Q: One arginine on the target, a Sce7726 family protein from Bacteroidales, meets both the first helix and the tail of a 63-residue minibinder.

Here is the target: MKKYGLQSAEYIKCLFIDYLLSRCKELIIGNELMYGIKRKVVDLVVLQKNKIIAVEIKSDSDNLNRLEEQISEYKKIFDYILIVTTEKHASRISEVVPSEIGIYIFKENLLMKKIRNPRIQRNKDKVEMLYSINAKYLCKLEGFTLSKYDTDEIRQKYAKRRISNIQEILFMYLTQKYKERFTLFMNERGMLTHIEDLNLLSSSFQIE

And the starting binder: MSEEKKADVLEWLLNMLSELAGRDPDAMSPEEREQNLKEMQDIIDEAILVINGESKDDEDFDI

Predicted starting complex, target first:
């Protein structure tokens, strides 16, 4: 048996995935999505009801030093932002985290308490969202041949488009990226998510 | 909470309980065994709240 505890961010991911699956049947989950211009990584991405949800995990072993910066980056791209942490961090989290960010606390008894719901992010960064989408995918949407254009040129072309469309395009792209992986994960998972199951949700995993 | 959602939440809680109950007591310290039993009790208590319709989960955001 693997040892589990709230000091492990991977264990908390498993608990939160199982919580999500108990609450909603119509979602897709991705693990460790690389996004944006700076190629940052979000712990989990959740795709639900045409919304893109960022999940940040803070275990007992993690510090909160980078949390404000992480939130600032997430606000550029994601519709909702959730912090999932433990009772150890609960007091400090309420001081540091803006009110529009959702907060979920796992207790030592492994049950979860939702402190508050997130509110939708409205002032997202179009360029950051475009750099989160594979250039080949954008080329296919426009019918362009990639060898004809530099990847930055393709993204600059999209930057001139109406901004309301980019979130929908990003959602469709991420859905295509994770849907088959998520289906495999659901078939292989069994009753609960274990740490070894998380790799199935990562884009680096090769689907057989 | 709808009956379908209640059933899904109860299944989740029972799966957690089954996992805890299936752990090998000989692979655990006395402190680990005590914590395991406490966790099992808390999950049972939560399941009872869900059955009775008194879980404190919320409303505006499905997750």
């Amino acid at each position: 048996m693997k040892k589990y505890g709230l000091q492990s961010a991977e264990y908390i991911k498993c608990l939160f995935i199982d919580y999500l699956l108990s609450r909603c049947k119509e979602l897709i989950i991705g693990n460790e999505l690389m996004y944006g211009i700076k190629r940052k990584v979000v712990d989990l991405v959740v795709l639900q009801k045409n919304k893109i949800i960022a999940v940040e995990i803070k275990s007992d072993s993690d510090n909160l030093n980078r949390l404000e910066e992480q939130i600032s980056e997430y606000k550029k791209i994601f519709d909702y932002i959730l912090i999932v942490t433990t009772e150890k961090h609960a007091s400090r989290i309420s001081e540091v985290v803006p009110s529009e960010i959702g907060i979920y606390i796992f207790k030592e008894n492994l049950l979860m308490k939702k402190i508050r719901n997130p509110r939708i992010q409205r002032n997202k960064d179009k360029v950051e969202m475009l750099y989160s989408i594979n250039a080949k995918y954008l080329c296919k949407l426009e019918g362009f041949t990639l060898s004809k254009y530099d990847t930055d040129e393709i993204r600059q072309k999209y930057a001139k488009r109406r901004i309301s469309n980019i979130q929908e395009i990003l959602f469709m792209y991420l859905t295509q990226k994770y849907k088959e992986r998520f289906t495999l994960f659901m078939n292989e998972r069994g009753m609960l998510t274990h740490i070894e199951d998380l790799n199935l949700l990562s884009s680096s995993f090769q689907i057989e | 909470m709808s009956e379908e959602k209640k059933a899904d939440v109860l299944e989740w809680l029972l799966n957690m309980l089954s996992e805890l109950a299936g752990r090998d007591p000989d692979a655990m310290s006395p402190e680990e065994r005590e914590q395991n039993l406490k966790e099992m009790q808390d999950i049972i208590d939560e399941a009872i709240l869900v059955i009775n319709g008194e879980s404190k989960d919320d409303e505006d955001f499905d997750i």

How do they fit together?

A: Every structure and outcome here is a computer prediction about the interface, not a measurement. That arginine is target R23, contacted by binder K5, V9 and D57. The binder's first helix also lays W12 against target D18, Y19 and S22, while its second helix covers target N109, L110 and L111. The tail adds salt bridges and hydrophobic packing.

Q: Can you tell me whether the first step, binder mutation E46->L, damages the interface?

A: Yes, binding is predicted to suffer. E46, in the second helix, rests against target L111. Leucine might seem a natural partner there, but the variant has no reliable placement on the target, so contacts cannot explain the loss. The starting design remains the current lead.

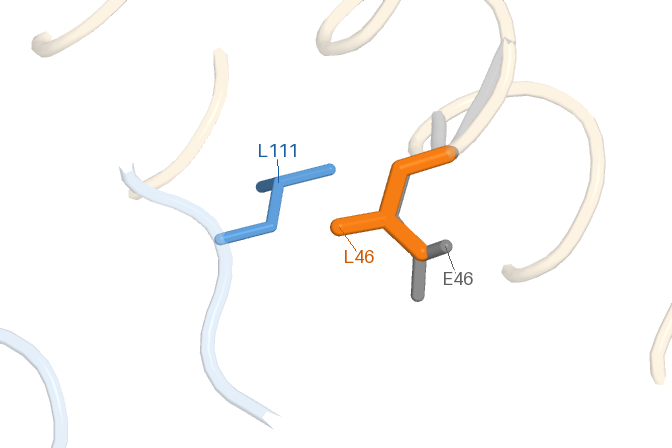
E46->L near target L111, overlaid on the earlier pose, with the old side chain gray, the new one orange and the target blue. Dashes in these pictures mark polar contacts in a single prediction; the text follows the consensus of the predictions, so the two can differ.

Q: Does N15->G/E19->I/D58->G retain less affinity than the current lead?

A: Yes, it is expected to retain less, and is dropped. In the first helix, N15 hydrogen-bonds to the backbone of target M191 and E19 touches target L192. In the tail, D58 hydrogen-bonds to target N117. Glycine has no side chain to make either bond, but with three mutations and an uncertain pose, none can be singled out.

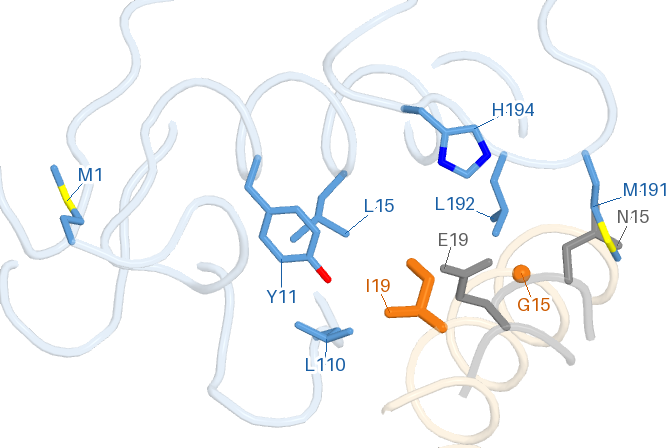
N15->G and E19->I with target Y11, L15, L110, M191 and L192.

Q: Summarise what I43->V does to binding.

A: Predicted binding is reduced. I43, in the second helix, lies against target L111. Valine is a carbon shorter and may cover that leucine less well, though there is no dependable pose to confirm it. The current lead stays.

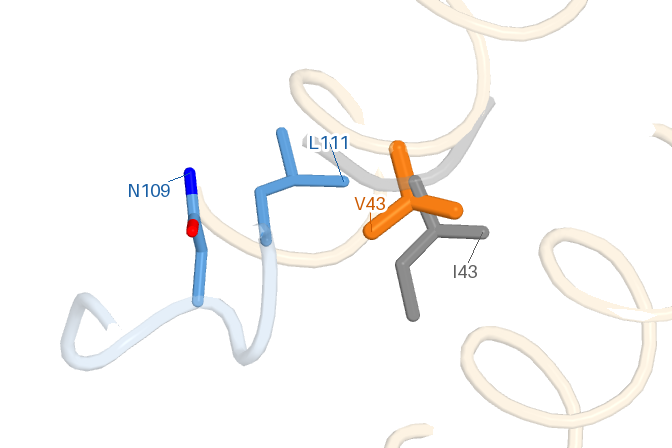
I43->V beside target N109 and L111.

Q: Is the effect of D42->E on affinity positive, negative or null?

A: Negative, as modelled, so aspartate stays. D42, also in the second helix, sits against target N109 and hydrogen-bonds to it. Glutamate keeps the charge but extends its reach, which may spoil the bond's geometry. Where it would settle is unclear.

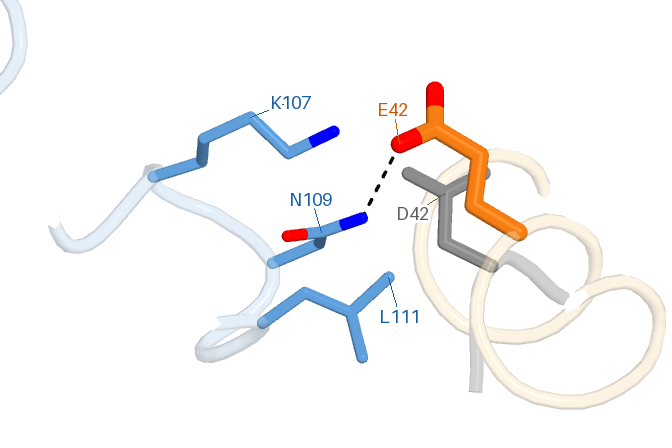
D42->E with target K107, N109 and L111.

Q: For N15->G/I43->V, which way does binding move, if at all?

A: Sharply upward in the prediction, and this becomes the current lead. G15 gives up the hydrogen bond to target M191 and only grazes M191 and L192, while V43 still meets target L111. The binder shifts: its E19 leaves target L192 for Y11 and L110, hydrogen-bonding to Y11, and its F61 loses contact with target Y80 and N117.

Since I43->V alone fares worse, glycine makes the difference in the valine background, perhaps by letting the helix settle differently. It is no guarantee, as the earlier triple mutation also contains it.

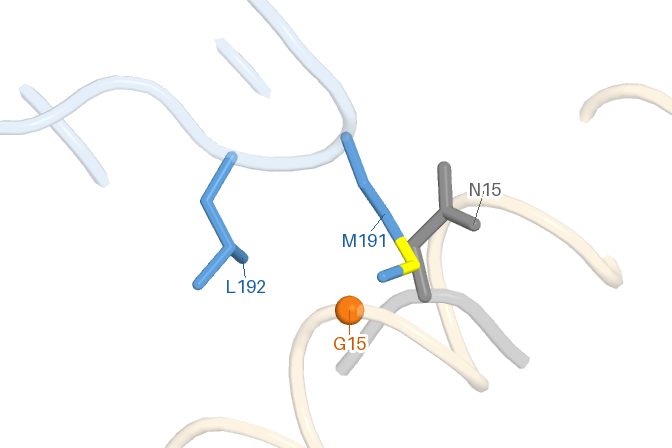
N15->G beside target M191 and L192.

Q: True or false: adding D58->E makes the current lead bind less tightly.

A: True, far less tightly by prediction, so it is set aside. D58 in the tail now only brushes target R23, and the glutamate variant cannot be placed with confidence. So faint a contact does not explain so large a loss.

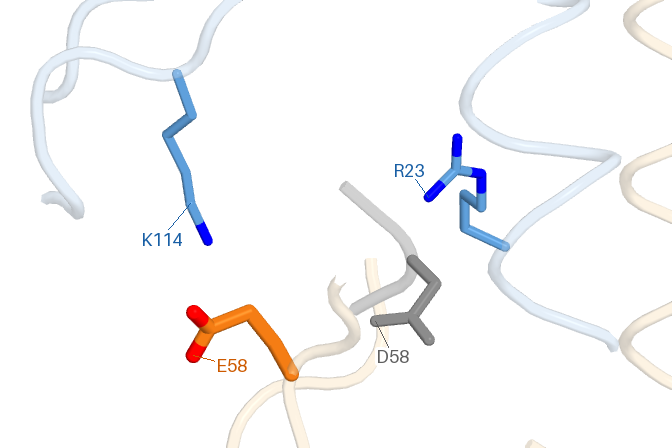
D58->E overlaid on the earlier pose, with target R23 and K114.

Q: Would M16->F/E32->M harm the interface?

A: Yes, modelled binding suffers badly, and neither mutation is kept. M16, in the first helix, nestles against target L110 and L111, whereas E32 in the second has no lasting target contact. A rigid ring may not fit where flexible methionine does, but the pose is uncertain and the two effects cannot be separated.

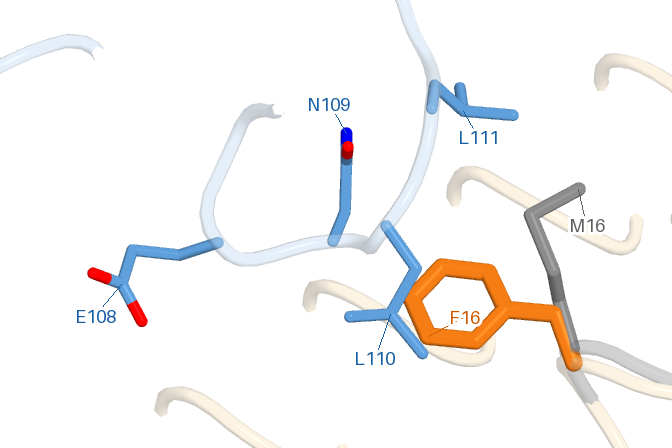
M16->F overlaid on the earlier pose, with target E108, N109, L110 and L111.

Q: Does M16->R/L37->I/D45->E hold less affinity than the current lead?

A: Yes, much less is predicted, and the lead stands. Arginine puts a charge where M16 meets target L110 and L111, while L37 and D45 in the second helix make no steady target contact. It is tempting to blame arginine, but no trustworthy pose emerges, and the other mutations could affect the binder's own structure.

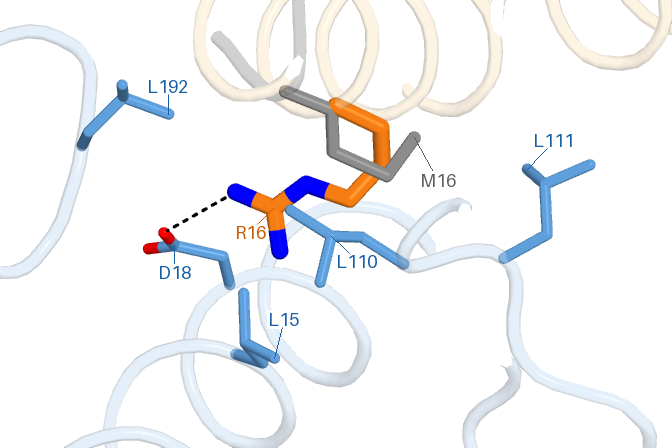
M16->R with target L15, D18, L110, L111 and L192.

Q: How would you sum up L14->P/E19->I?

A: Greatly reduced binding is expected, so both are discarded. Binder L14 touches target M191, and E19 contacts target Y11 and L110. Proline tends to break helices, and isoleucine cannot keep the hydrogen bond to Y11. Either could matter, and the variant has no settled pose.

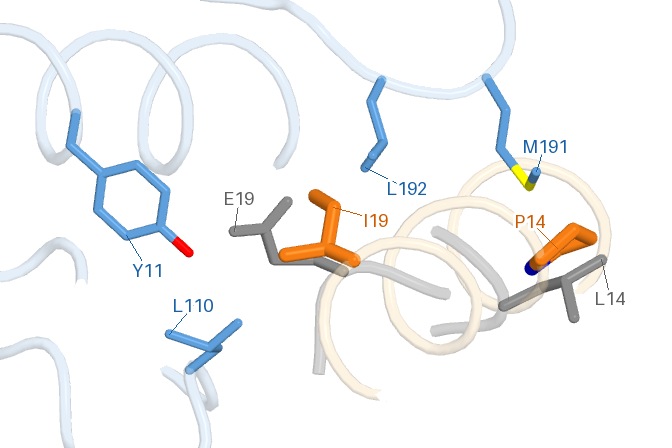
L14->P/E19->I overlaid on the earlier pose, with target Y11, L110, M191 and L192.

Q: Is E39->N positive, negative or neutral for affinity?

A: Positive in the prediction, and it joins the current lead. E39, in the second helix, holds its negative charge close to target E108. Neutral N39 instead hydrogen-bonds to that residue's backbone and stays against target N109. Trading repulsion for a hydrogen bond plausibly explains the gain, even though binder M28 loses touch with target Y4.

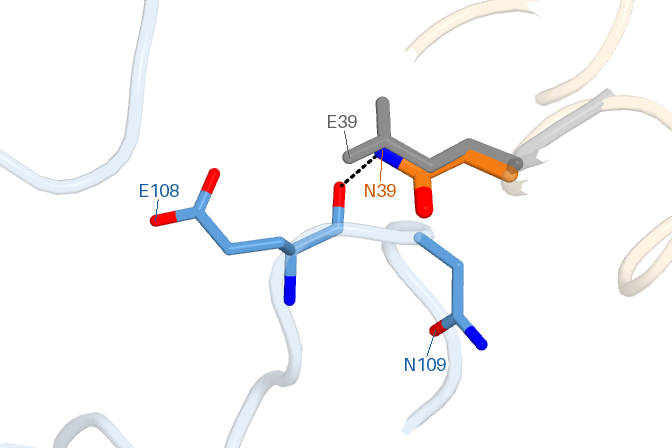
E39->N beside target E108 and N109.

Q: In which direction, if any, does L14->M/E19->L/D57->N take binding?

A: Upward: computed binding improves, and all three enter the current lead. L19 loses glutamate's hydrogen bond to target Y11 but lies against target L110 and L192. M14 only skims target M191, and N57 keeps the backbone hydrogen bond to target R23. Elsewhere, binder W12 gains target L111, the binder's own R23 loses a hydrogen bond to target Y11, and binder I63 leaves target L82. A leucine among leucines is a plausible benefit, but the credit belongs to the set.

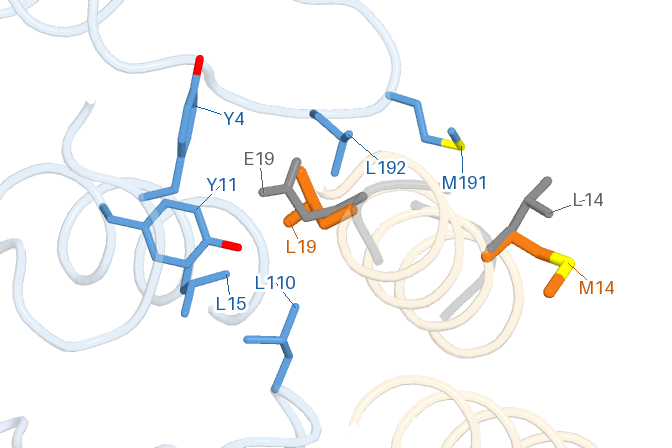
L14->M and E19->L with target Y11, L15, L110, M191 and L192.

Q: True or false: the D42->Y variant binds less tightly than the current lead.

A: True, by a wide predicted margin, so D42 stays. A bulky ring replaces the small hydrogen-bonding partner of target N109, and no convincing pose results. As glutamate also fares worse here, the position seems to need a short side chain.

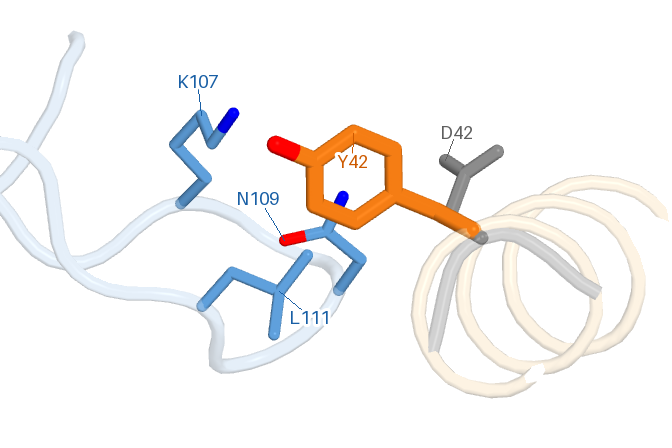
D42->Y overlaid on the earlier pose, with target K107, N109 and L111.

Q: Can you say whether W12->Y/M16->R damages the interface?

A: No, binding is predicted to hold, though the current lead is not replaced. Y12 keeps tryptophan's contacts with target D18, Y19 and S22, but not R23 or L111. R16 lies against target L15 and L110, as methionine does, and adds hydrogen bonds to both backbones. Binder I63 regains target L82, while binder E46 loses target L111. The new bonds may offset the lost packing, and arginine at 16 is evidently tolerable in this setting.

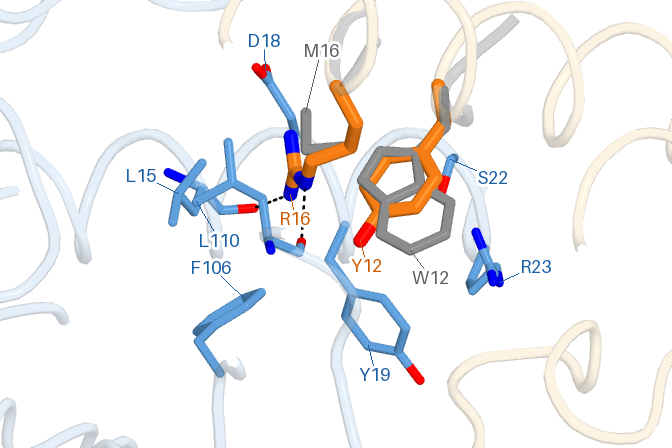
W12->Y/M16->R with target L15, D18, Y19, S22, R23 and L110.

Q: Does L20->F keep less affinity than the current lead?

A: Yes, far less as modelled, so leucine stays. Both side chains reach target L110 from the first helix, but with phenylalanine, binder V9 loses target R23, W12 loses target Y19, and M16 loses target L15. The larger ring may lever the helix away.

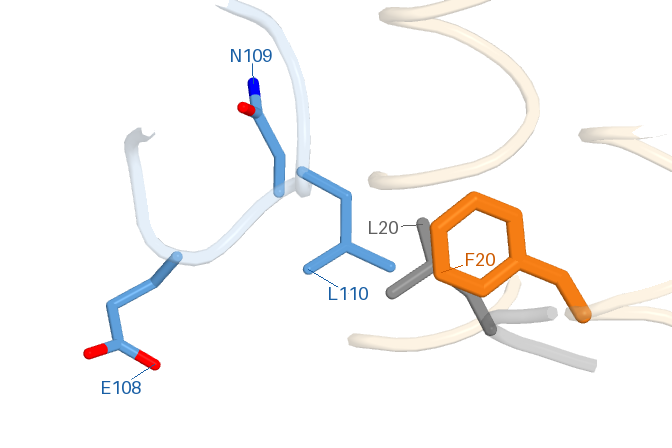
L20->F with target E108, N109 and L110.

Q: Summarise the consequence of E4->D/M14->L/L19->I.

A: Predicted binding is about the same, and the current lead stands. All three are in the first helix. D4 loses a glancing contact with target K25, L14 sits more fully against target M191, and I19 meets target L110 and L192 as leucine does. Isoleucine appears acceptable here, which cautions against blaming it for earlier losses.

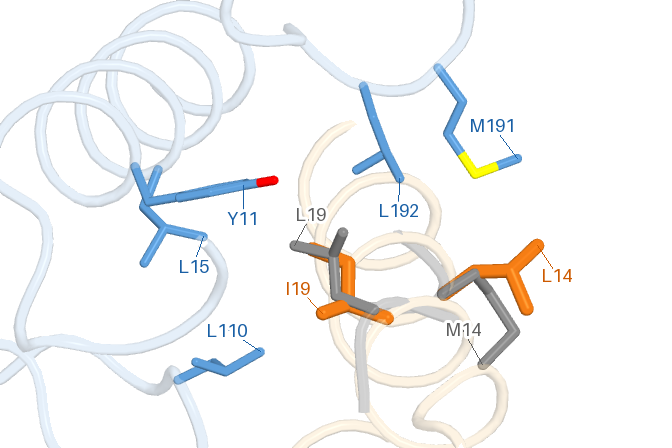
M14->L and L19->I with target Y11, L15, L110, M191 and L192.

Q: Which design comes out best overall?

A: The one carrying L14->M/N15->G/E19->L/E39->N/I43->V/D57->N. It is predicted to bind far better than the start, with a confidently modelled interface.

Its sequence is: MSEEKKADVLEWLMGMLSLLAGRDPDAMSPEEREQNLKNMQDVIDEAILVINGESKNDEDFDI

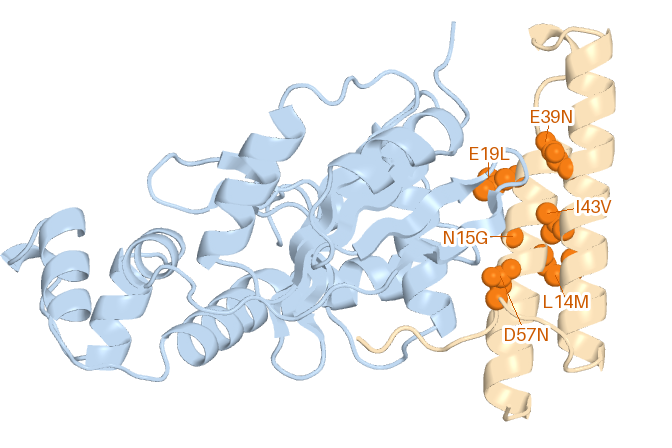
The final complex, with the target pale blue, the binder pale orange and side chains that differ from the start as orange spheres.

Q: What does this target want from a binder?

A: On the first helix, the predictions favor an aromatic residue at 12 against target D18, Y19 and S22, and aliphatic side chains at 16, 19 and 20 over the patch formed by target L15, L110 and L192. Arginine can serve at 16 alongside tyrosine at 12. Glycine is favored at 15, at least with valine at 43.

On the second helix, they favor neutral asparagine at 39 beside target E108, short aspartate at 42 for target N109, and V43 and E46 against target L111. In the tail, F61 lies among target L20, I53, L82 and Y104, and I63 against target I53, Y80 and P118. Binder D8, E59 and D62 pair with target K25, K114 and K49, although no step tests these acids or the two tail hydrophobes.

The predictions argue against a negative charge at 39, a bulky ring at 20, a longer side chain at 42, leucine at 46 and glutamate at 58. Proline at 14 and phenylalanine at 16 are also suspect, though each appears only alongside another mutation.